The target is 6,7-dimethyl-8-ribityllumazine synthase from Bacteria candidate phyla.

Target sequence: MTQIPNKSKVSTFDASGWKIGIVVAQFNSNITKQLLKNVLQRAKDYKINRSDIEVIHVAGSVEIPLLLQTMAKKGTYDALVALGCVVKGETAHFDYVCKYATEGILRVQLDHCMPIAFGVLMCDNFDQAESRTHLSGEHLDAVLHQAKATKSLK

Starting binder: GILAEYSKDELLDIVYDEYLDDTEDAGYFLISNERLLELIDEFAEYGDDEFDSIEDLAEAVVDEYIAEQ

Here is the predicted structure of the unmutated complex.
């Protein structure tokens, strides 16, 4: 059961000047476009300029980790966001795709000390995926606060 | 004009949203914020009298951007 987010969302802060990189999968594009729109909208609440957000489109979730690594190596982003949608039954490889993306994204984050929002939905069906598109805003909240915390420790 | 009512970031956001709605398959590419901003400047300088709405400007920018690809 999907709960409606309450009014006590995570507090925003002024992240003006921050650079954000987003890698978004085209597979299940109706879902992933909504994930992207929600992230872009939420970023405004942190005063992040749209021109400071770079978006790269890739075919599917297995293609996300390499692009994230490339962006992390540039050293110009304060945080990255991975957006994708994998629905059980669309491919015999559901578990493999999910594992590949999850482990790849985790590896990039830790190897490069780069905060990365894990916004890849892994769902039983399209109704579930559609009901969860709002989560990408919460994933952005988490990664921006994580980035702020890591900056304070340096 | 349009430029007086919208910041460059607002224009980029509107144009990008129009691009997403117009394309079924974005392919493997970086959508260039810099190039979109250049086109916005070009069409807005041209179009204070030529475009009746922000949506008309955005469509023109997207059409040109796609044609350049």
């Amino acid at each position: 059961m999907t709960q409606i987010p309450n009014k006590s969302k995570v507090s925003t802060f002024d992240a003006s000047g921050w650079k954000i990189g987003i890698v978004v999968a085209q597979f299940n594009s109706n879902i992933t476009k909504q994930l992207l729109k929600n992230v872009l909208q939420r970023a405004k609440d942190y005063k992040i300029n749209r021109s400071d957000i770079e978006v790269i489109h890739v075919a599917g979730s297995v293609e996300i980790p390499l692009l994230l690594q490339t962006m992390a190596k540039k050293g110009t982003y304060d945080a990255l966001v991975a957006l994708g949608c994998v629905v059980k039954g669309e491919t015999a490889h559901f578990d493999y795709v999910c594992k590949y993306a999850t482990e790849g994204i985790l590896r990039v984050q830790l190897d490069h000390c780069m905060p990365i929002a894990f916004g890849v939905l892994m769902c039983d069906n399209f109704d579930q995926a559609e009901s969860r598109t709002h989560l990408s805003g919460e994933h952005l909240d988490a990664v921006l606060h994580q980035a702020k915390a890591t900056k304070s420790l340096k | 004009g349009i430029l007086a009512e919208y910041s460059k970031d607002e224009l980029l956001d509107i144009v990008y949203d129009e691009y997403l709605d117009d394309t079924e398959d974005a392919g493997y590419f970086l959508i260039s914020n810099e190039r979109l901003l250049e086109l916005i400047d070009e069409f807005a300088e041209y179009g204070d009298d030529e475009f009746d709405s922000i949506e008309d400007l955005a469509e023109a920018v997207v059409d040109e951007y796609i044609a350049e690809q």

Every structure and binding outcome described here was predicted by computer, not measured.

Round 1 tried Y28Q in the binder's loop, and the design ranked about the same. Tyr28 had rested against the target's Val58 and Ala59. The smaller, polar glutamine gave up that packing and made a backbone hydrogen bond to target Gln26, while binder Phe29 picked up Val58. The exchange looked roughly even, and the starting design remained the baseline.

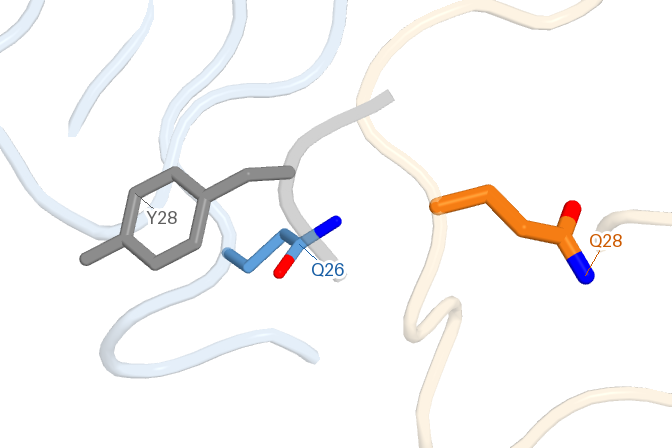
Y28Q near target Gln26, with the old binder overlaid on the new pose, the old side chain in gray, the new one in orange and target residues in blue. Here and below, any dashes link polar atoms that lie close in one sampled model; some don't hold up in repeat predictions, and the text doesn't count them.

Round 2 tested Y28Q+F29G, and predicted affinity increased. Gly29 kept the backbone-to-backbone hydrogen bond that Phe29 had made with target His57. Gln28 now both hydrogen-bonded to target Gln26 and lay against Val58 and Ala59. Since Y28Q alone had been neutral, the glycine apparently made the difference, perhaps by letting the loop settle more comfortably along the target's strand. This became the baseline.

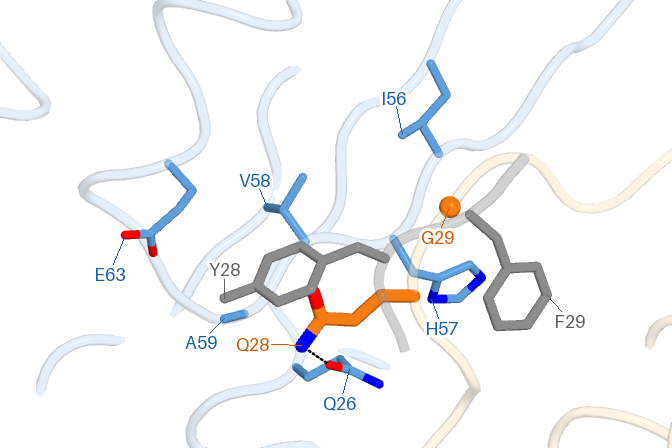
Y28Q+F29G with target Gln26, His57, Val58 and Ala59.

In round 3, E24I+Q28Y+G29M made the binder far less likely to bind, by the model. Glu24, in the first helix, had only grazed the target, and isoleucine found no lasting contact. Tyr28 reached target Glu63 but lost the hydrogen bond to Gln26, as did the backbone of binder Ala26. Met29 kept the backbone bond to target His57. Crowding in the loop was one possible cause, and the changes were dropped.

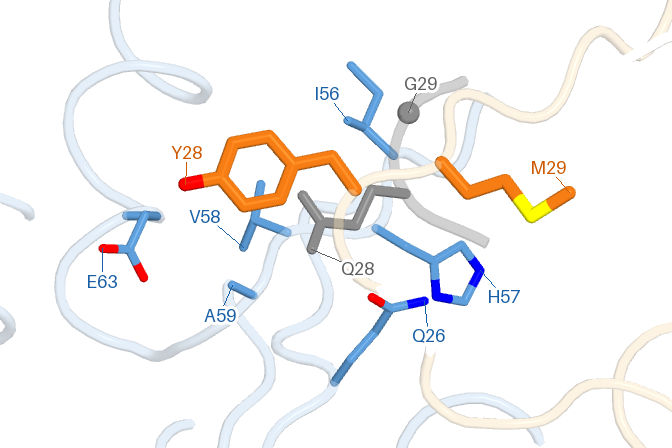
Q28Y+G29M beside target Gln26, His57, Val58 and Glu63.

Round 4 made the loop change I31V, which ranked higher and was carried forward. Both residues formed a backbone hydrogen bond with target Val55, but valine, shorter by one carbon, no longer touched His57. Losing a contact does not explain a gain, though a smaller side chain may have fitted more easily beside the strand.

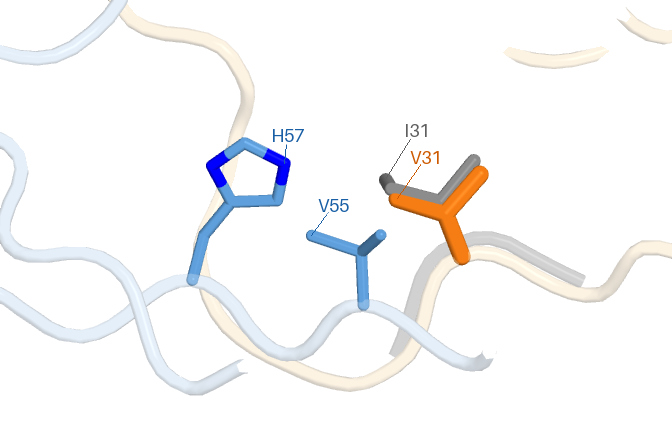
I31V next to target Val55 and His57.

G29M+Y65F, in round 5, was predicted to be very damaging and was discarded. Position 65, in the binder's third helix, stayed off the target with either ring. Met29 preserved the backbone bond to target His57, but neighboring Gln28 lost its contact with target Ala59. A side chain at 29 may have displaced the loop, although an effect of Y65F on the fold could not be excluded.

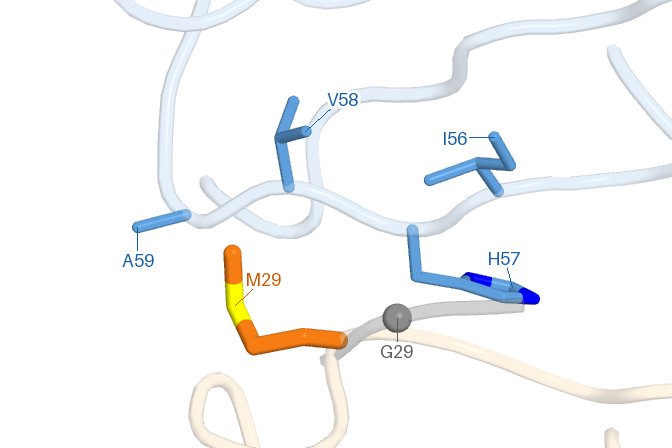
G29M alongside target Ile56, His57, Val58 and Ala59.

With L12V in round 6, predicted affinity decreased sharply. Leu12, in the first helix, had sat against the target's Arg50 and Ser51, and the model could not place the valine variant reliably. Valine has less reach and is a poorer helix former, either of which might have mattered. Leucine stayed.

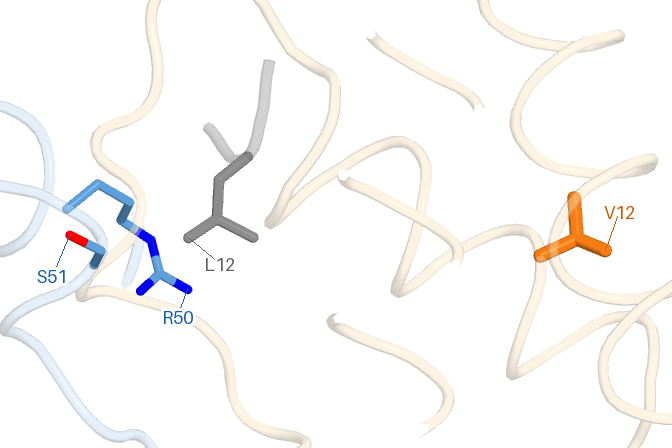
L12V near target Arg50 and Ser51, with the variant superimposed on the earlier pose.

Round 7 introduced L20K, and the design ranked far lower. Leu20, further along the same helix, had nestled against target Leu36 and Lys37, with its backbone hydrogen-bonded to Lys33. The variant had no dependable binding pose and was set aside. A positive charge was probably unwelcome on a greasy patch bordered by the target's own lysines.

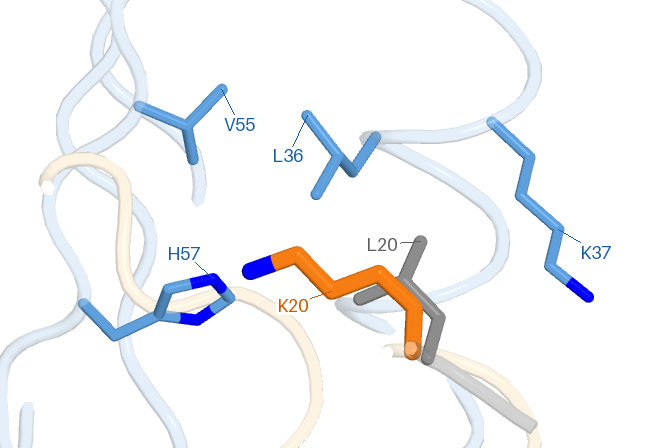
L20K modelled onto the earlier pose, near target Leu36, Lys37, Val55 and His57.

The round 8 pair, D9M+Q28Y, was predicted to be tolerated, with essentially no shift in rank. Asp9, early in the first helix, had hydrogen-bonded to the target's Ser51 side chain and to the backbone of Arg50 and Ser51. Methionine kept only packing there. Meanwhile, Tyr28 spread onto target Gln26 and His57, and binder Asp13 gained a salt bridge to Arg50. These gains may have offset the lost bonds, and the baseline was unchanged.

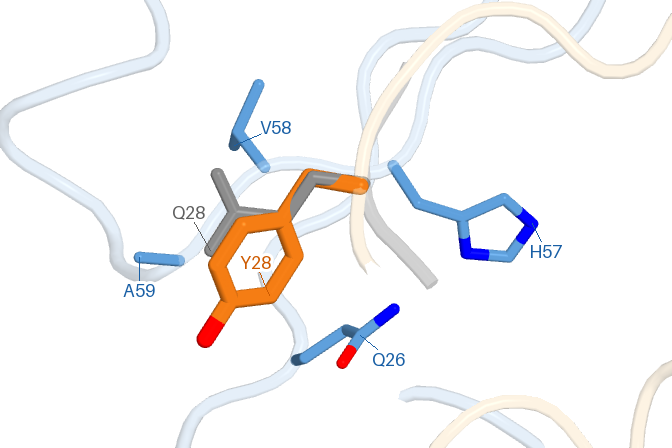
Q28Y against target Gln26, His57, Val58 and Ala59.

Round 9 combined L20I+L57F+I66V, giving a design more likely to bind, by the model. Ile20 retained leucine's contacts and added packing against target Lys33, whose long carbon chain can serve as a hydrophobic surface. Binder positions 57 and 66, in the third helix, were away from the interface. Ile20 was the most visible candidate for the gain, but this round could not separate the changes. All three entered the baseline.

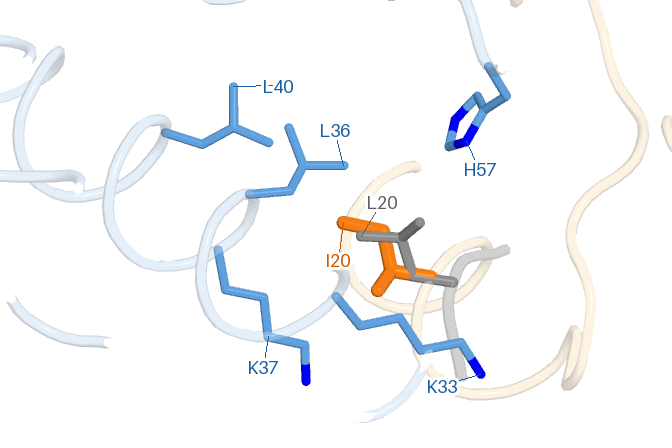
L20I among target Lys33, Leu36, Lys37 and Leu40.

Predicted affinity decreased in round 10, with G27F+Q28Y+V31I. Gly27 had made a backbone hydrogen bond to target Gln26, whereas phenylalanine lost it and merely brushed His57. Tyr28 and Ile31 both added contact with that histidine, while binder Ile20 slipped off target Lys33. The lost bond and the reversal of round 4 were both plausible costs, so more packing was no guarantee of a better rank. None of these changes was kept.

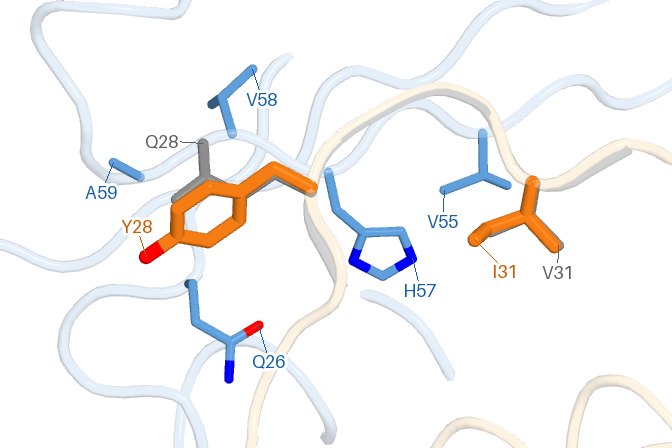
Q28Y+V31I with target Gln26, Val55, His57 and Val58.

Round 11 tried A26L+Q28Y+G29S, which ranked much lower and was also dropped. Leu26, at the end of the first helix, kept its backbone bond to target Gln26 and touched His57. Tyr28 shifted from target Ala59 toward Glu63, and binder Ile20 again lost Lys33. Ser29 held the usual backbone bond to His57. The result fitted a preference for glycine at 29, without isolating it.

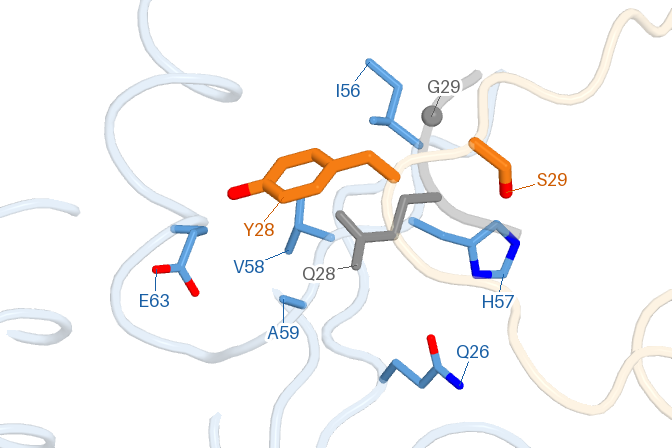
Q28Y+G29S near target His57, Val58, Ala59 and Glu63.

For D9W+I20V+L30I in round 12, the model predicted a large drop in affinity. Tryptophan lost Asp9's hydrogen bonds and touched only target Ser51. The shorter Val20 no longer reached target Leu36 and lost the backbone bond to Lys33. In the loop, Ile30 kept contact with target Ile56 and added Glu54. The losses along the first helix seemed the likelier cause, and the baseline stood.

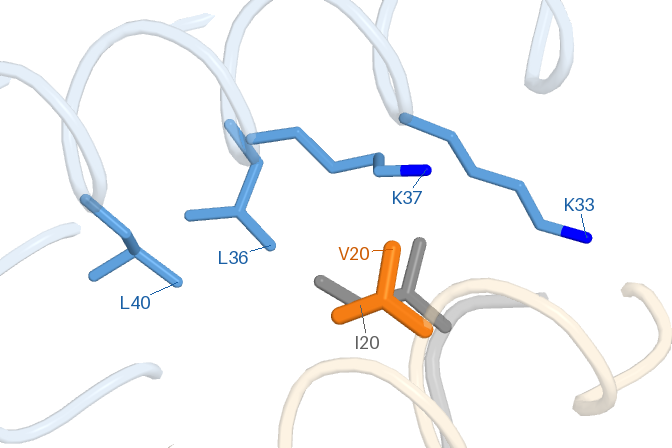
I20V facing target Lys33, Leu36, Lys37 and Leu40.

Round 13 altered the far end of the first helix with D22E+T23G+E24S, and the set was predicted to be advantageous. Position 22 remained clear of the target, and Gly23 gave up Thr23's backbone bond to target Lys33. However, Ser24 made a backbone hydrogen bond to target Gln26, and binder Asp25 formed a salt bridge with Lys33. The flexible glycine may have helped this stretch rearrange, but the changes could only be credited together. They formed the new baseline.

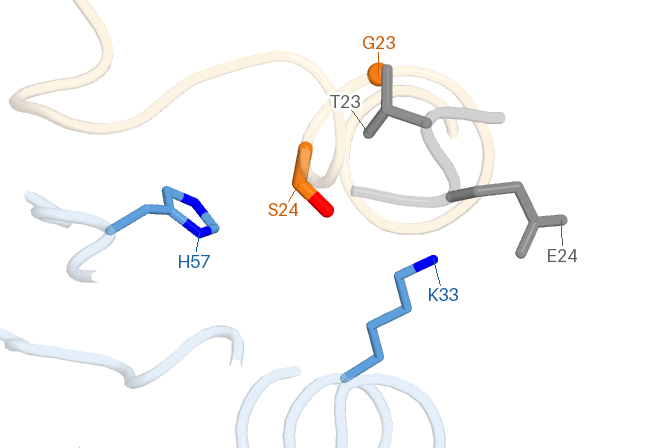
T23G+E24S near target Lys33 and His57, with the old binder overlaid on the new pose.

Round 14 tested I20L alone, and the design ranked lower. Leucine regained a backbone bond to target Lys33, which Ile20 lacked in this baseline, but stopped packing against that lysine. This direct comparison favored isoleucine, probably for its shape, and suggested that it had contributed in round 9. Ile20 was retained.

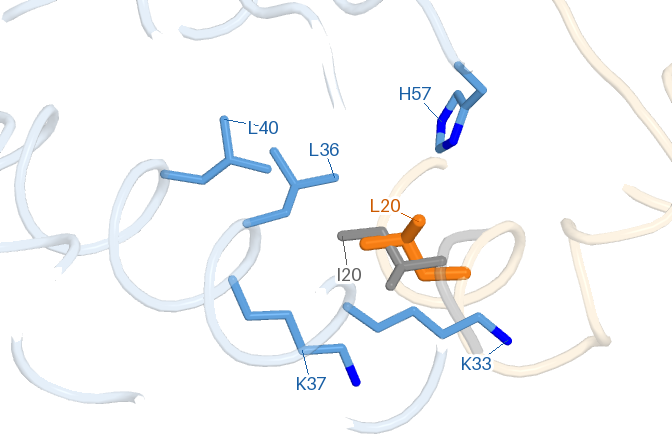
I20L beside target Lys33, Leu36, Lys37 and Leu40.

In round 15, D17L+Q28M+N33D left the binder much less likely to bind, by the model. Leu17 could not replace Asp17's salt bridge to target Lys37, and Met28 lost the hydrogen bond to Gln26. Binder Asn33, in the second helix, had hydrogen-bonded to target Arg50 and the backbone of Ser51 and Ile53. Aspartate, which lacks the amide's hydrogen-bond donor, kept only a salt bridge to Arg50. Binder Val31 also lost its backbone bond to target Val55. With polar contacts lost so widely, no single change could be blamed, and none was adopted.

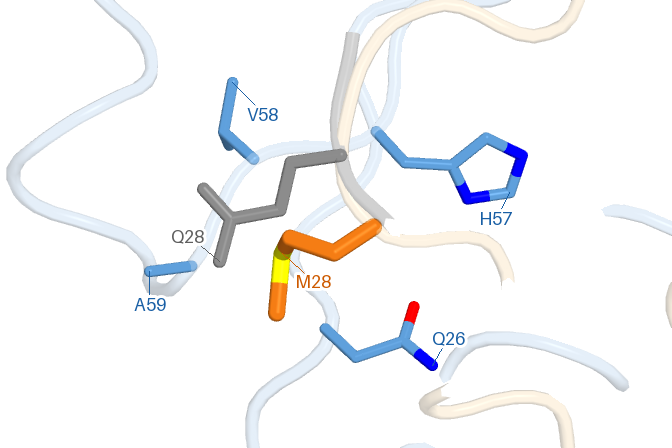
Q28M by target Gln26, His57, Val58 and Ala59.

D9T+I20M followed in round 16, and predicted affinity decreased steeply. Thr9 only skimmed target Asn49 and Arg50, without aspartate's hydrogen bonds. Met20 reached toward target Leu40 and left Lys33, and binder Asp17 lost its salt bridge to Lys37. A new hydrogen bond from binder Ser24 to Lys33 apparently did not compensate. The pair was discarded.

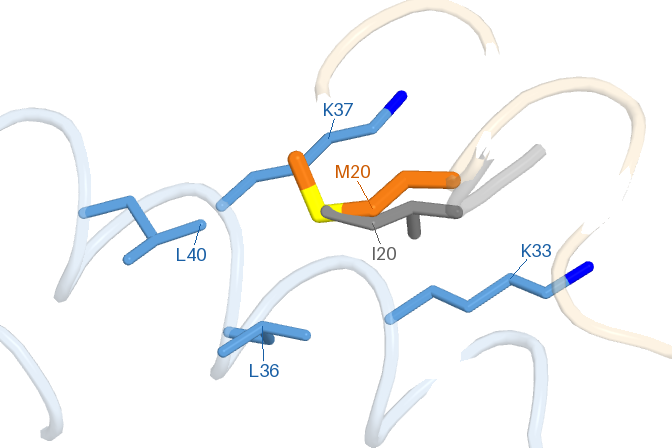
I20M with target Lys33, Leu36, Lys37 and Leu40.

Round 17 tried Q28Y+G29M+V62I, which was predicted to be strongly damaging. Tyr28 again traded the hydrogen bond to target Gln26 for contact with Glu63, while Met29 kept the backbone bond to His57. Position 62, in the third helix, stayed away from the target. Tyr28 had been tolerated beside Gly29 in round 8, so suspicion fell mainly on Met29, although it was never tested alone. The baseline held.

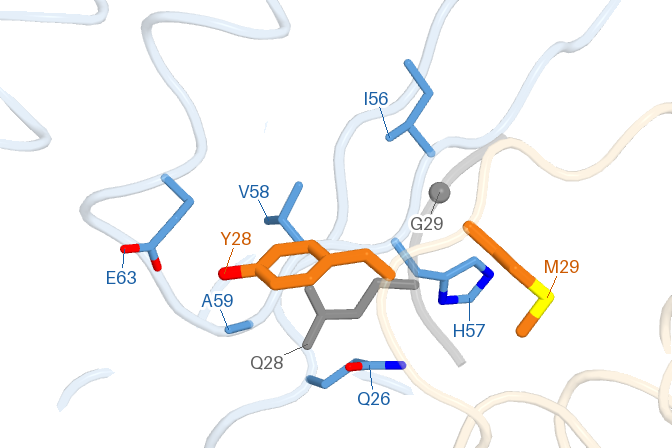
Q28Y+G29M next to target Gln26, His57, Ala59 and Glu63.

The best design overall came from round 13 and carried L20I+D22E+T23G+E24S+Y28Q+F29G+I31V+L57F+I66V. It ranked far higher than the start, with a confidently predicted interface.

Final binder: GILAEYSKDELLDIVYDEYIDEGSDAGQGLVSNERLLELIDEFAEYGDDEFDSIEDFAEAVVDEYVAEQ

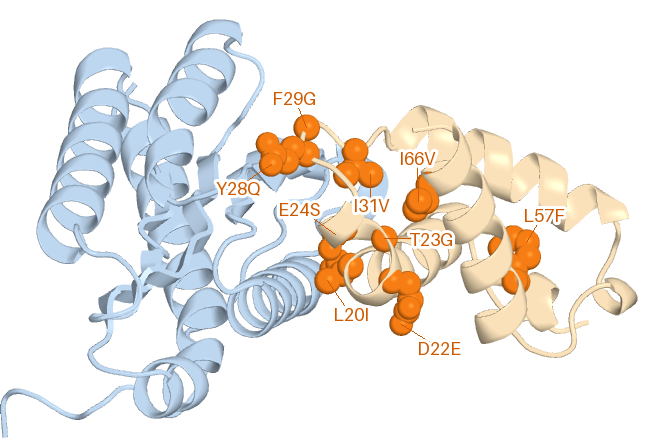
The final complex, with the target in pale blue, the binder in pale orange and side chains that differ from the start as orange spheres.

For this target, the predictions favor a binder helix with hydrophobic anchors flanked by acids. Leu12 belongs against the target's Arg50 and Ser51, and Ile20 against Lys33, Leu36 and Lys37. Tyr16, which was never varied, covers target Leu36, Leu40 and Val55 and hydrogen-bonds to His57. Around these anchors, binder Asp13 pairs with target Lys44, Asp17 and Asp21 with Lys37, and Asp25 with Lys33. Binder Asp9 and Asn33 supply hydrogen bonds around target Arg50 and Ser51, though methionine at 9 was tolerated alongside Tyr28.

Along the target's strand, the predictions favor a slim loop that binds through its backbone, with Gly29 at target His57 and Val31 at Val55. Binder Ser24, Gly27 and Gln28 engage target Gln26, and position 28 also accepts tyrosine. The clearest things to avoid are valine at 12, lysine at 20 and, less severely, leucine at 20. Replacing either loop glycine, or giving up the polar contacts of Asp17 and Asn33, also looks risky, although that evidence came from combined changes.